A glutamate stands out on this face of the target, a bacterial DUF6036 domain-containing protein, holding its negative charge beside a patch of leucines. A 69-residue minibinder meets the site with its third and fourth helices.

Target sequence: MNYNKLFIRLNEKLAENDIHLSLQCVGGFVLEYHGLKATEDIDAFYDSTAKVEEIIAEIGQEFHVGTANEPWLSHSIGRIMSLSDEDKVLIFEASHLDVYLSSLQSVLIDKVQVGRAKDIPDIAQIMKKLNIERPDTLLDLLNSYSEGTSDPAVVLEAYGLAYGEEALKNYLKENPELLRLL

Starting binder sequence: LLDYMRRIFTPDELRRIKRRMGVFFEVGYDNYMSAIARGASRGEVEENRQVLERLVVKAKRRIAEGLAQ

Backbone model:
Amino acid sequence: MNYNKLFIRLNEKLAENDIHLSLQCVGGFVLEYHGLKATEDIDAFYDSTAKVEEIIAEIGQEFHVGTANEPWLSHSIGRIMSLSDEDKVLIFEASHLDVYLSSLQSVLIDKVQVGRAKDIPDIAQIMKKLNIERPDTLLDLLNSYSEGTSDPAVVLEAYGLAYGEEALKNYLKENPELLRLL
Amino acid sequence: LLDYMRRIFTPDELRRIKRRMGVFFEVGYDNYMSAIARGASRGEVEENRQVLERLVVKAKRRIAEGLAQ
């Protein structure tokens, strides 16, 4: 996805309508920005008004990206936990548009708490990128959050993908109680 | 172990789950068979059997999520 061209065009249309918008990008786009995977859309927090959504759709038609039902930029709603991200970074700045990128740690926590089978490869890639070499580190991090519950199997599956079957086997032998808790 | 899993999972299911959960089944099965071989208490053997049963349920869920996604 050529997201820089899309953000430039979004700023132009926002300026034509005297609208200021701030995006905080989450999900798969954060992984794409760090070179970990390709994604077809951007999921973000922003002030989603009817006019803003109309502009997003117009840009989608102009650049032949997304559809009416699956736009190239969509508002992230229905959060399981509140995202407070002091490590977010500004990746695009213009007269009417600011775009922030959520930290990889914030994305990691969200994906583990959602825990879908398709998220496990992403979790493994983020663990490697952040140099999280032990399941303990991630499990302890998750326990420090007061919201939601997480499935330890998700972390262990991702660990095995990231660092190999022998590493996972050794970890399970060193921590025999974990299989009993699954 | 392979015969055990082949009775529960189709060949396609095994290919889909092996990389993600194969180690869980290996360690869990070894624990179960070891308990039997040692003559462990009926309670300990049952605990290890229940671990395997829960792993099967979790694996089936993982497979279904992948098919549904």
């Amino acid at each position: 996805m050529n997201y820089n061209k899309l953000f430039i065009r979004l700023n132009e249309k926002l300026a034509e309508n005297d609208i200021h918008l701030s995006l905080q990008c989450v999900g798969g786009f954060v992984l794409e920005y760090h070179g970990l995977k390709a994604t077809e859309d951007i999921d973000a927090f922003y002030d989603s008004t009817a006019k803003v959504e109309e502009i997003i759709a117009e840009i989608g038609q102009e650049f032949h990206v997304g559809t009416a039902n699956e736009p190239w930029l969509s508002h992230s709603i229905g959060r399981i936990m509140s995202l407070s991200d002091e490590d977010k970074v500004l990746i695009f700045e213009a007269s009417h548009l600011d775009v922030y990128l959520s930290s990889l740690q914030s994305v990691l926590i969200d994906k583990v708490q959602v825990g879908r089978a398709k998220d496990i490869p992403d979790i493994a890639q983020i663990m490697k990128k952040l140099n999280i070499e032990r399941p303990d580190t991630l499990l302890d991090l998750l326990n420090s959050y007061s919201e939601g519950t997480s499935d330890p199997a998700v972390v262990l599956e991702a660990y095995g993908l990231a660092y190999g079957e022998e590493a996972l086997k050794n970890y399970l032998k060193e921590n025999p109680e974990l299989l009993r808790l699954l | 172990l392979l015969d055990y899993m082949r009775r529960i999972f189709t060949p396609d299911e095994l290919r889909r789950i092996k990389r993600r959960m194969g180690v869980f089944f290996e360690v869990g099965y070894d624990n179960y068979m070891s308990a039997i071989a040692r003559g462990a208490s009926r309670g300990e053997v049952e605990e290890n059997r229940q671990v395997l049963e829960r792993l099967v349920v979790k694996a089936k869920r993982r497979i279904a999520e992948g098919l549904a996604q």

All structures and binding changes here are computed from predicted interfaces, not measured. Residues numbered above 100 belong to the target, and the rest to the binder.

## Candidate 1

Applied to the starting design, R20P+V23P+L55I is predicted to be binding-neutral. Binder Pro20 gives up the arginine's hydrogen bond to the backbone of target Ala117 and rests against Glu157 and Leu161. Pro23 keeps the valine's neighbours, while Ile55 only grazes the target. None of these substitutions is kept.

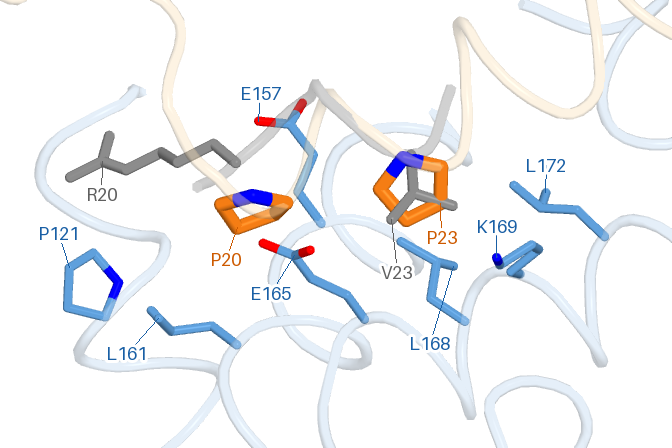
V23P and R20P near target Glu157, Leu161 and Leu168, with old side chains gray, new ones orange and target residues blue. Dashes in these pictures mark polar contacts in a single prediction; the text counts only contacts that most of the models share.

## Candidate 2

The short version for V23F+Q69Y: much worse predicted binding. Binder Val23 sits against target Glu165, Leu168 and Lys169, and Gln69 hydrogen-bonds to Lys118. The variant cannot be placed reliably, so crowding by the ring at position 23 is only a possibility.

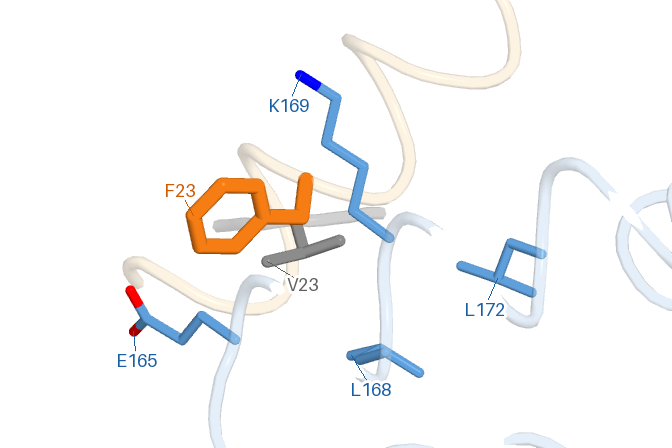
V23F beside target Glu165, Leu168 and Lys169.

## Candidate 3

In the modelled complex, R20P+V23P+G66A binds about as favorably as the starting design. Binder Pro23 again takes over the valine's contacts, Pro20 merely brushes target Glu157, and position 66 has no lasting partner. The start remains the best design so far.

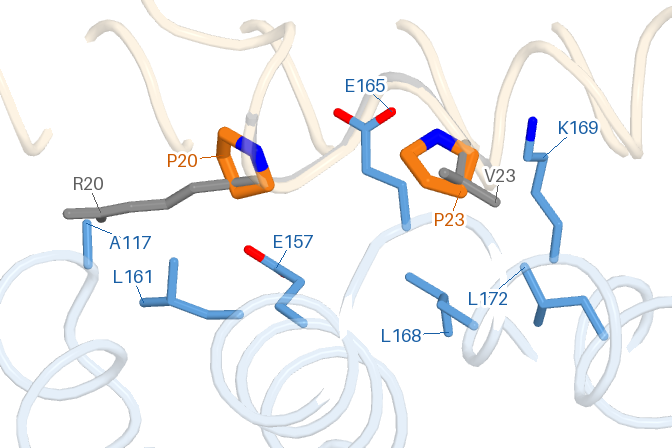
V23P and R20P near target Ala117, Glu157 and Leu168.

## Candidate 4

By prediction, K18L+V23L+G66A may well bind less tightly than the start. Binder Leu23 meets the same target residues as valine, while Leu18 and Ala66 make no stable contact. Arg20 gains a salt bridge to Glu157 as Arg62 loses one to Asp151, so the contacts offer no clear cause.

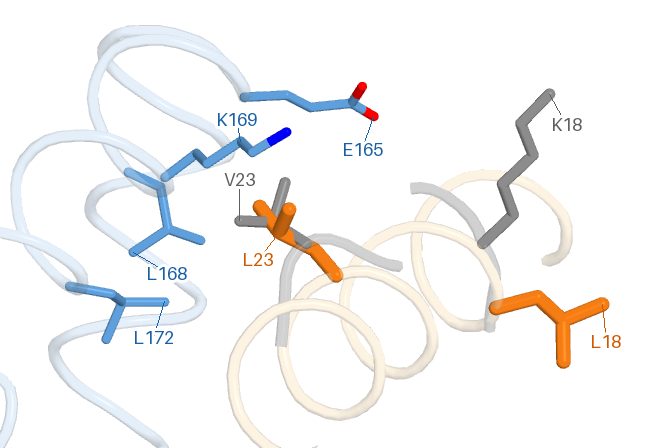
V23L and K18L with target Glu165, Leu168 and Lys169.

## Candidate 5

Applied to the start, M21N+R61E leaves computed binding about the same and is set aside. Both binder positions are peripheral, which may explain their tolerance: 21 skims target Glu157 before and after, and 61 engages nothing consistently with either charge.

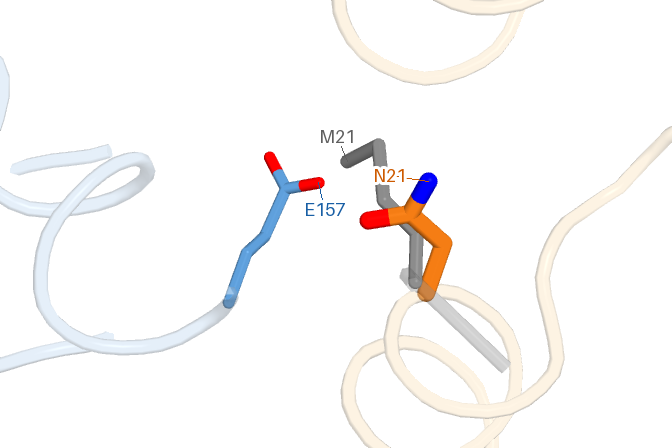
M21N beside target Glu157.

## Candidate 6

In brief, V51I+R62Y is expected to bind better. Binder Ile51 brings an extra carbon to the same target partners, Leu179 and Arg180, perhaps filling the space more fully. Tyr62 trades salt bridges with Asp151 and Glu157 for a hydrogen bond to Glu157. Either substitution could be responsible, and both pass into the best design so far.

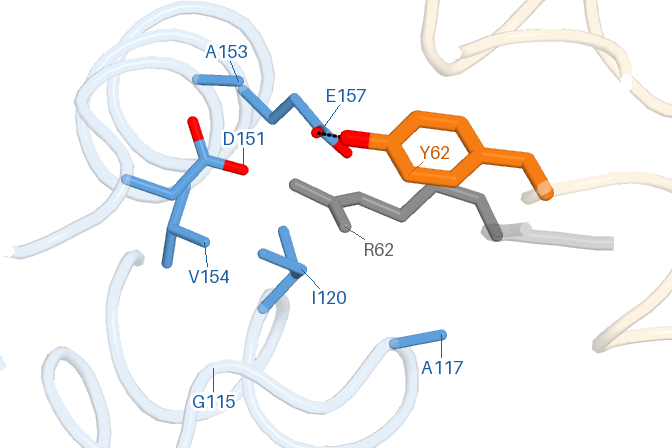
R62Y among target Ala117, Asp151 and Glu157.

## Candidate 7

In the modelled complex, E26W+V27W+L55F binds far less favorably than the best design so far. Large rings replace binder Glu26, which pairs with target Lys169, and Val27 and Leu55, which lie against the leucine patch. No dependable arrangement emerges, possibly because of the added bulk and lost charge.

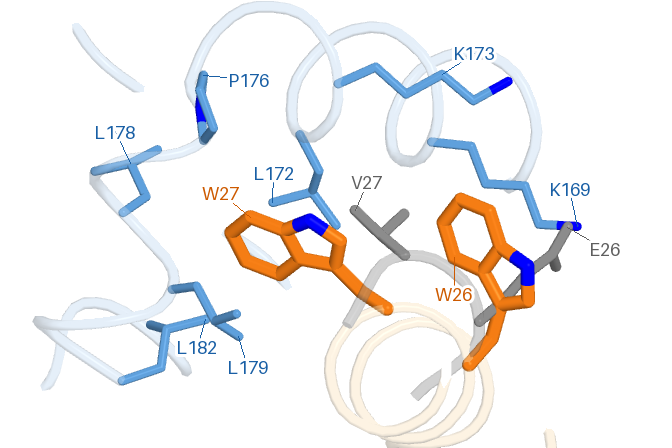
V27W and E26W near target Lys169, Leu172 and Leu179.

## Candidate 8

The V27Y+G28M variant may well bind less tightly, according to the prediction. Binder Tyr27 keeps the valine's partners and adds a hydrogen bond to the backbone of target Lys173, while Met28 settles against Leu179. However, Glu47 and Ile51 lose their packing against Arg180, and Glu26 nears the like-charged Glu165. The larger side chains may shift the binder.

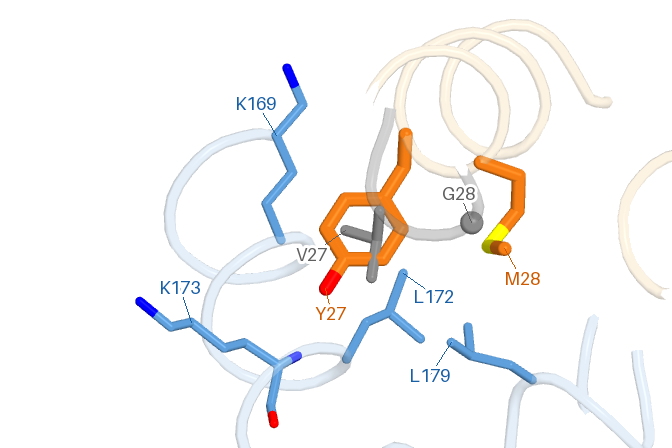
V27Y and G28M with target Leu172, Lys173 and Leu179.

## Candidate 9

Applied to the best design so far, I8H+K18P+Y62R is predicted to favor binding. Binder Arg62 restores its salt bridge to target Glu157, Pro18 grazes that residue, and His8 has no steady partner. Arg19 now pairs with Glu165, and Arg20 trades its Glu157 bridge for packing against Gly160 and Leu161. Proline may reshape the loop preceding these two arginines, though its effect is not isolated. All three substitutions carry forward.

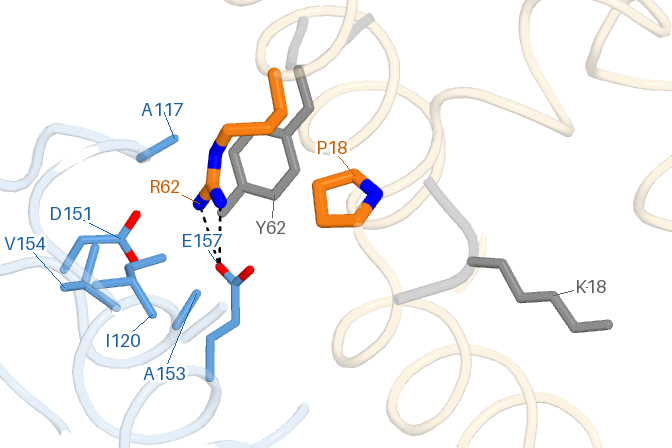
Y62R and K18P with target Asp151, Ala153 and Glu157.

## Candidate 10

The short prediction for V23A+G66A: likely worse binding. Binder Ala23 retains target Leu168 and Lys169 but no longer reaches Glu165, and Arg20 loses its hold on Gly160, Leu161 and Glu165. Because Ala66 has no stable contact, the shortened side chain at 23 is the likelier cause.

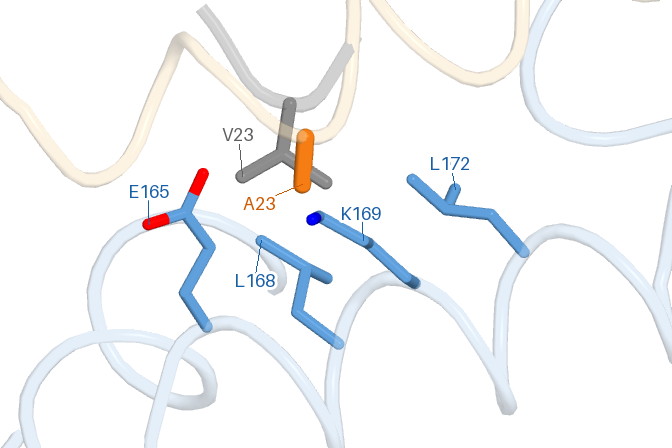
V23A beside target Glu165, Leu168 and Lys169.

## Candidate 11

Modelled with the target, V23W+F24I binds far less favorably than the best design so far. Binder Phe24 spans target Ala153, Leu156, Glu157, Leu168, Leu172 and Leu182, whereas Ile24 keeps only Leu156 and Leu172. Trp23 spreads onto Gly160 and Gly164. An underfilled leucine patch, excess bulk next door, or both could account for the loss.

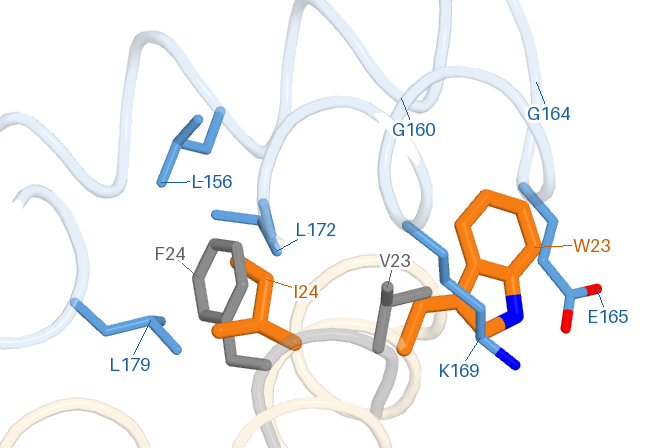
F24I and V23W among target Leu156, Gly160 and Leu172.

## Candidate 12

The V23L+V27E+K58T variant is expected to bind much less tightly. It yields no trustworthy structure, so only the old contacts offer clues. Glu27 puts a charge where the binder's valine meets target Leu172 and Leu179, and Thr58 cannot reproduce the lysine's salt bridge to Asp151.

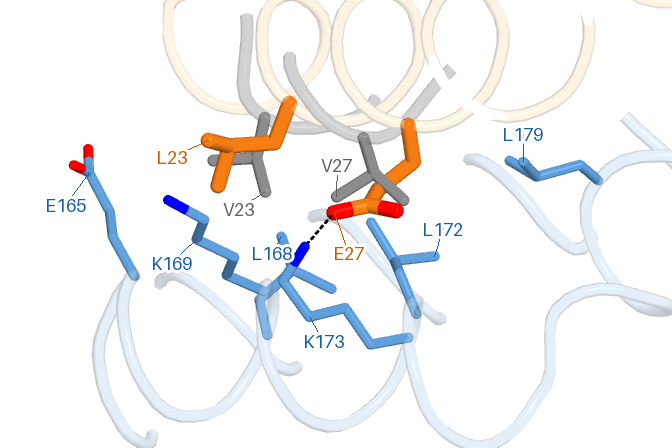
V27E and V23L near target Lys169, Leu172 and Leu179.

## Candidate 13

Applied to the best design so far, F24W+E47W+I51D strongly disfavors predicted binding. The binder's placement becomes uncertain. Trp24 may outgrow the phenylalanine's space, Trp47 removes the charge that pairs with target Arg180, and Asp51 offers a carboxylate where isoleucine covers Leu179.

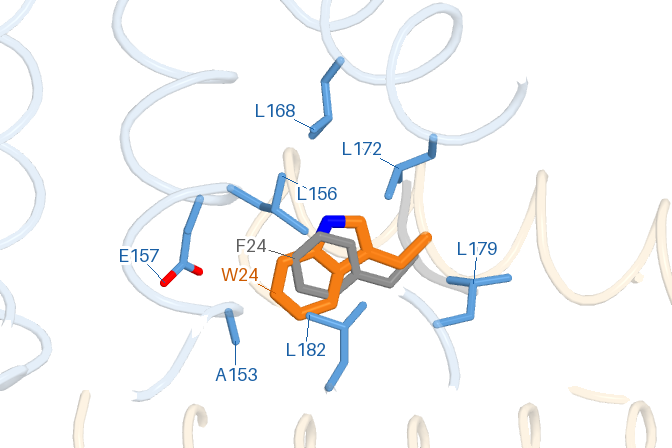
F24W among target Leu156, Leu168, Leu172 and Leu182.

## Candidate 14

In short, F24Y+V27S+I51Q gives far worse computed binding. Each substitution adds a polar group where the binder touches target leucines, and no convincing complex results. The cost of burying such groups without hydrogen-bond partners is a plausible reason.

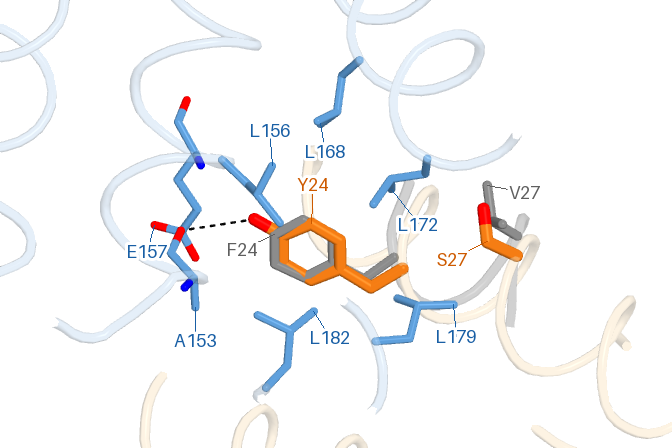
F24Y and V27S near target Leu156, Leu172 and Leu179.

## Candidate 15

In the modelled complex, R20L+V23P+D30E binds more favorably than the best design so far. Binder Leu20 loses the arginine's bridge to target Glu165 but still covers Glu157, Gly160 and Leu161, and Pro23 preserves the valine's contacts. Glu30, one carbon longer than the unengaged aspartate, forms a salt bridge with Lys173. Pro23 also appears in neutral candidates, hinting that the gain comes from its companions. All three are kept.

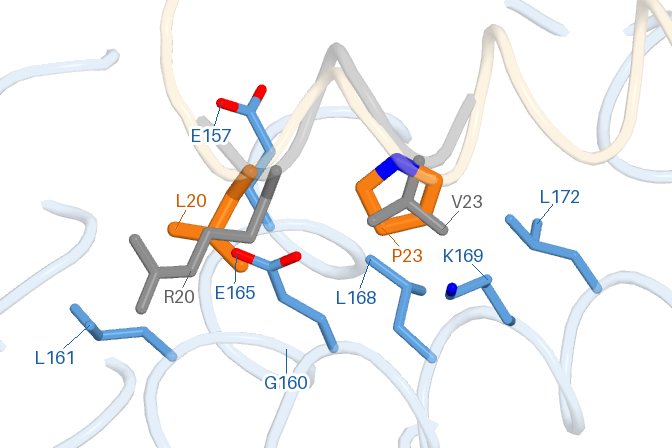
R20L and V23P with target Gly160, Leu161 and Leu168.

## Candidate 16

The P23L+E47Q variant is predicted to bind far less tightly. Binder Gln47 still touches target Arg180 but forfeits the salt bridge. Positions 23, 26 and 27 all lose packing against Lys169, and Phe24 leaves Leu168, suggesting that leucine pushes this helix outward.

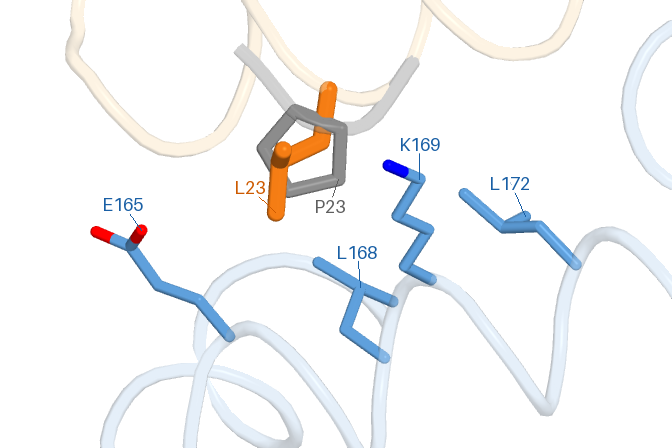
P23L beside target Glu165, Leu168 and Lys169.

## Candidate 17

Applied to the best design so far, E47H+R54L is computed to disfavor binding. Both substitutions remove a polar link to target Arg180, which probably explains the decline. Binder His47 stays in contact without the glutamate's salt bridge, and Leu54 cannot donate the arginine's hydrogen bond to the target backbone.

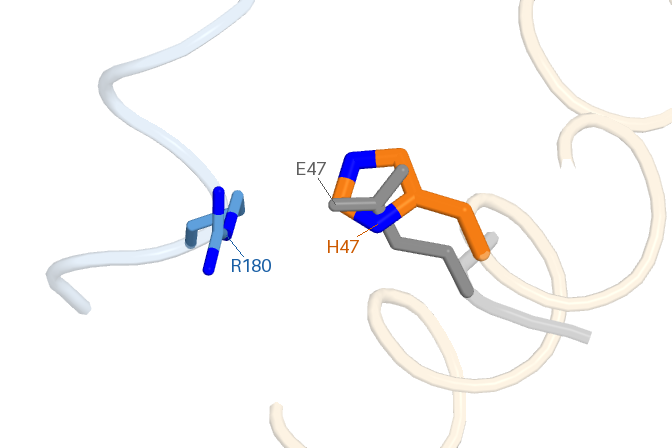
E47H beside target Arg180.

## What the site favors

Candidate 15 is the best design overall, with far better predicted binding than the start, from which it differs by I8H+K18P+R20L+V23P+D30E+V51I.

Final binder sequence: LLDYMRRHFTPDELRRIPRLMGPFFEVGYENYMSAIARGASRGEVEENRQILERLVVKAKRRIAEGLAQ

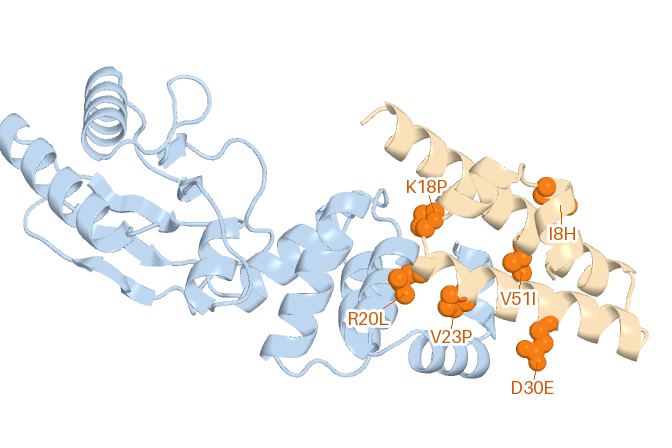
The final complex, with the target pale blue, the binder pale orange and side chains that differ from the start as orange spheres.

The predictions favor a closely fitted nonpolar core, although grouped substitutions make each position's preference an inference. Binder Phe24 covers the target's leucine patch, flanked by Leu20, Val27, Ile51 and Leu55, with a compact proline or valine at 23.

Around this core they favor complementary charges. Binder Glu26, Glu30 and Glu47 pair with target Lys169, Lys173 and Arg180, respectively. Binder Arg19 meets Glu165, Lys58 meets Asp151, and Arg54 hydrogen-bonds to the backbone of Arg180. Arg62 bridges Asp151 and Glu157, though tyrosine also appears tolerated there.

The predictions weigh against alanine, leucine or aromatic rings at 23, replacements for Phe24, bulky or polar groups at 27, polar groups at 51, and loss of the polar links to target Arg180.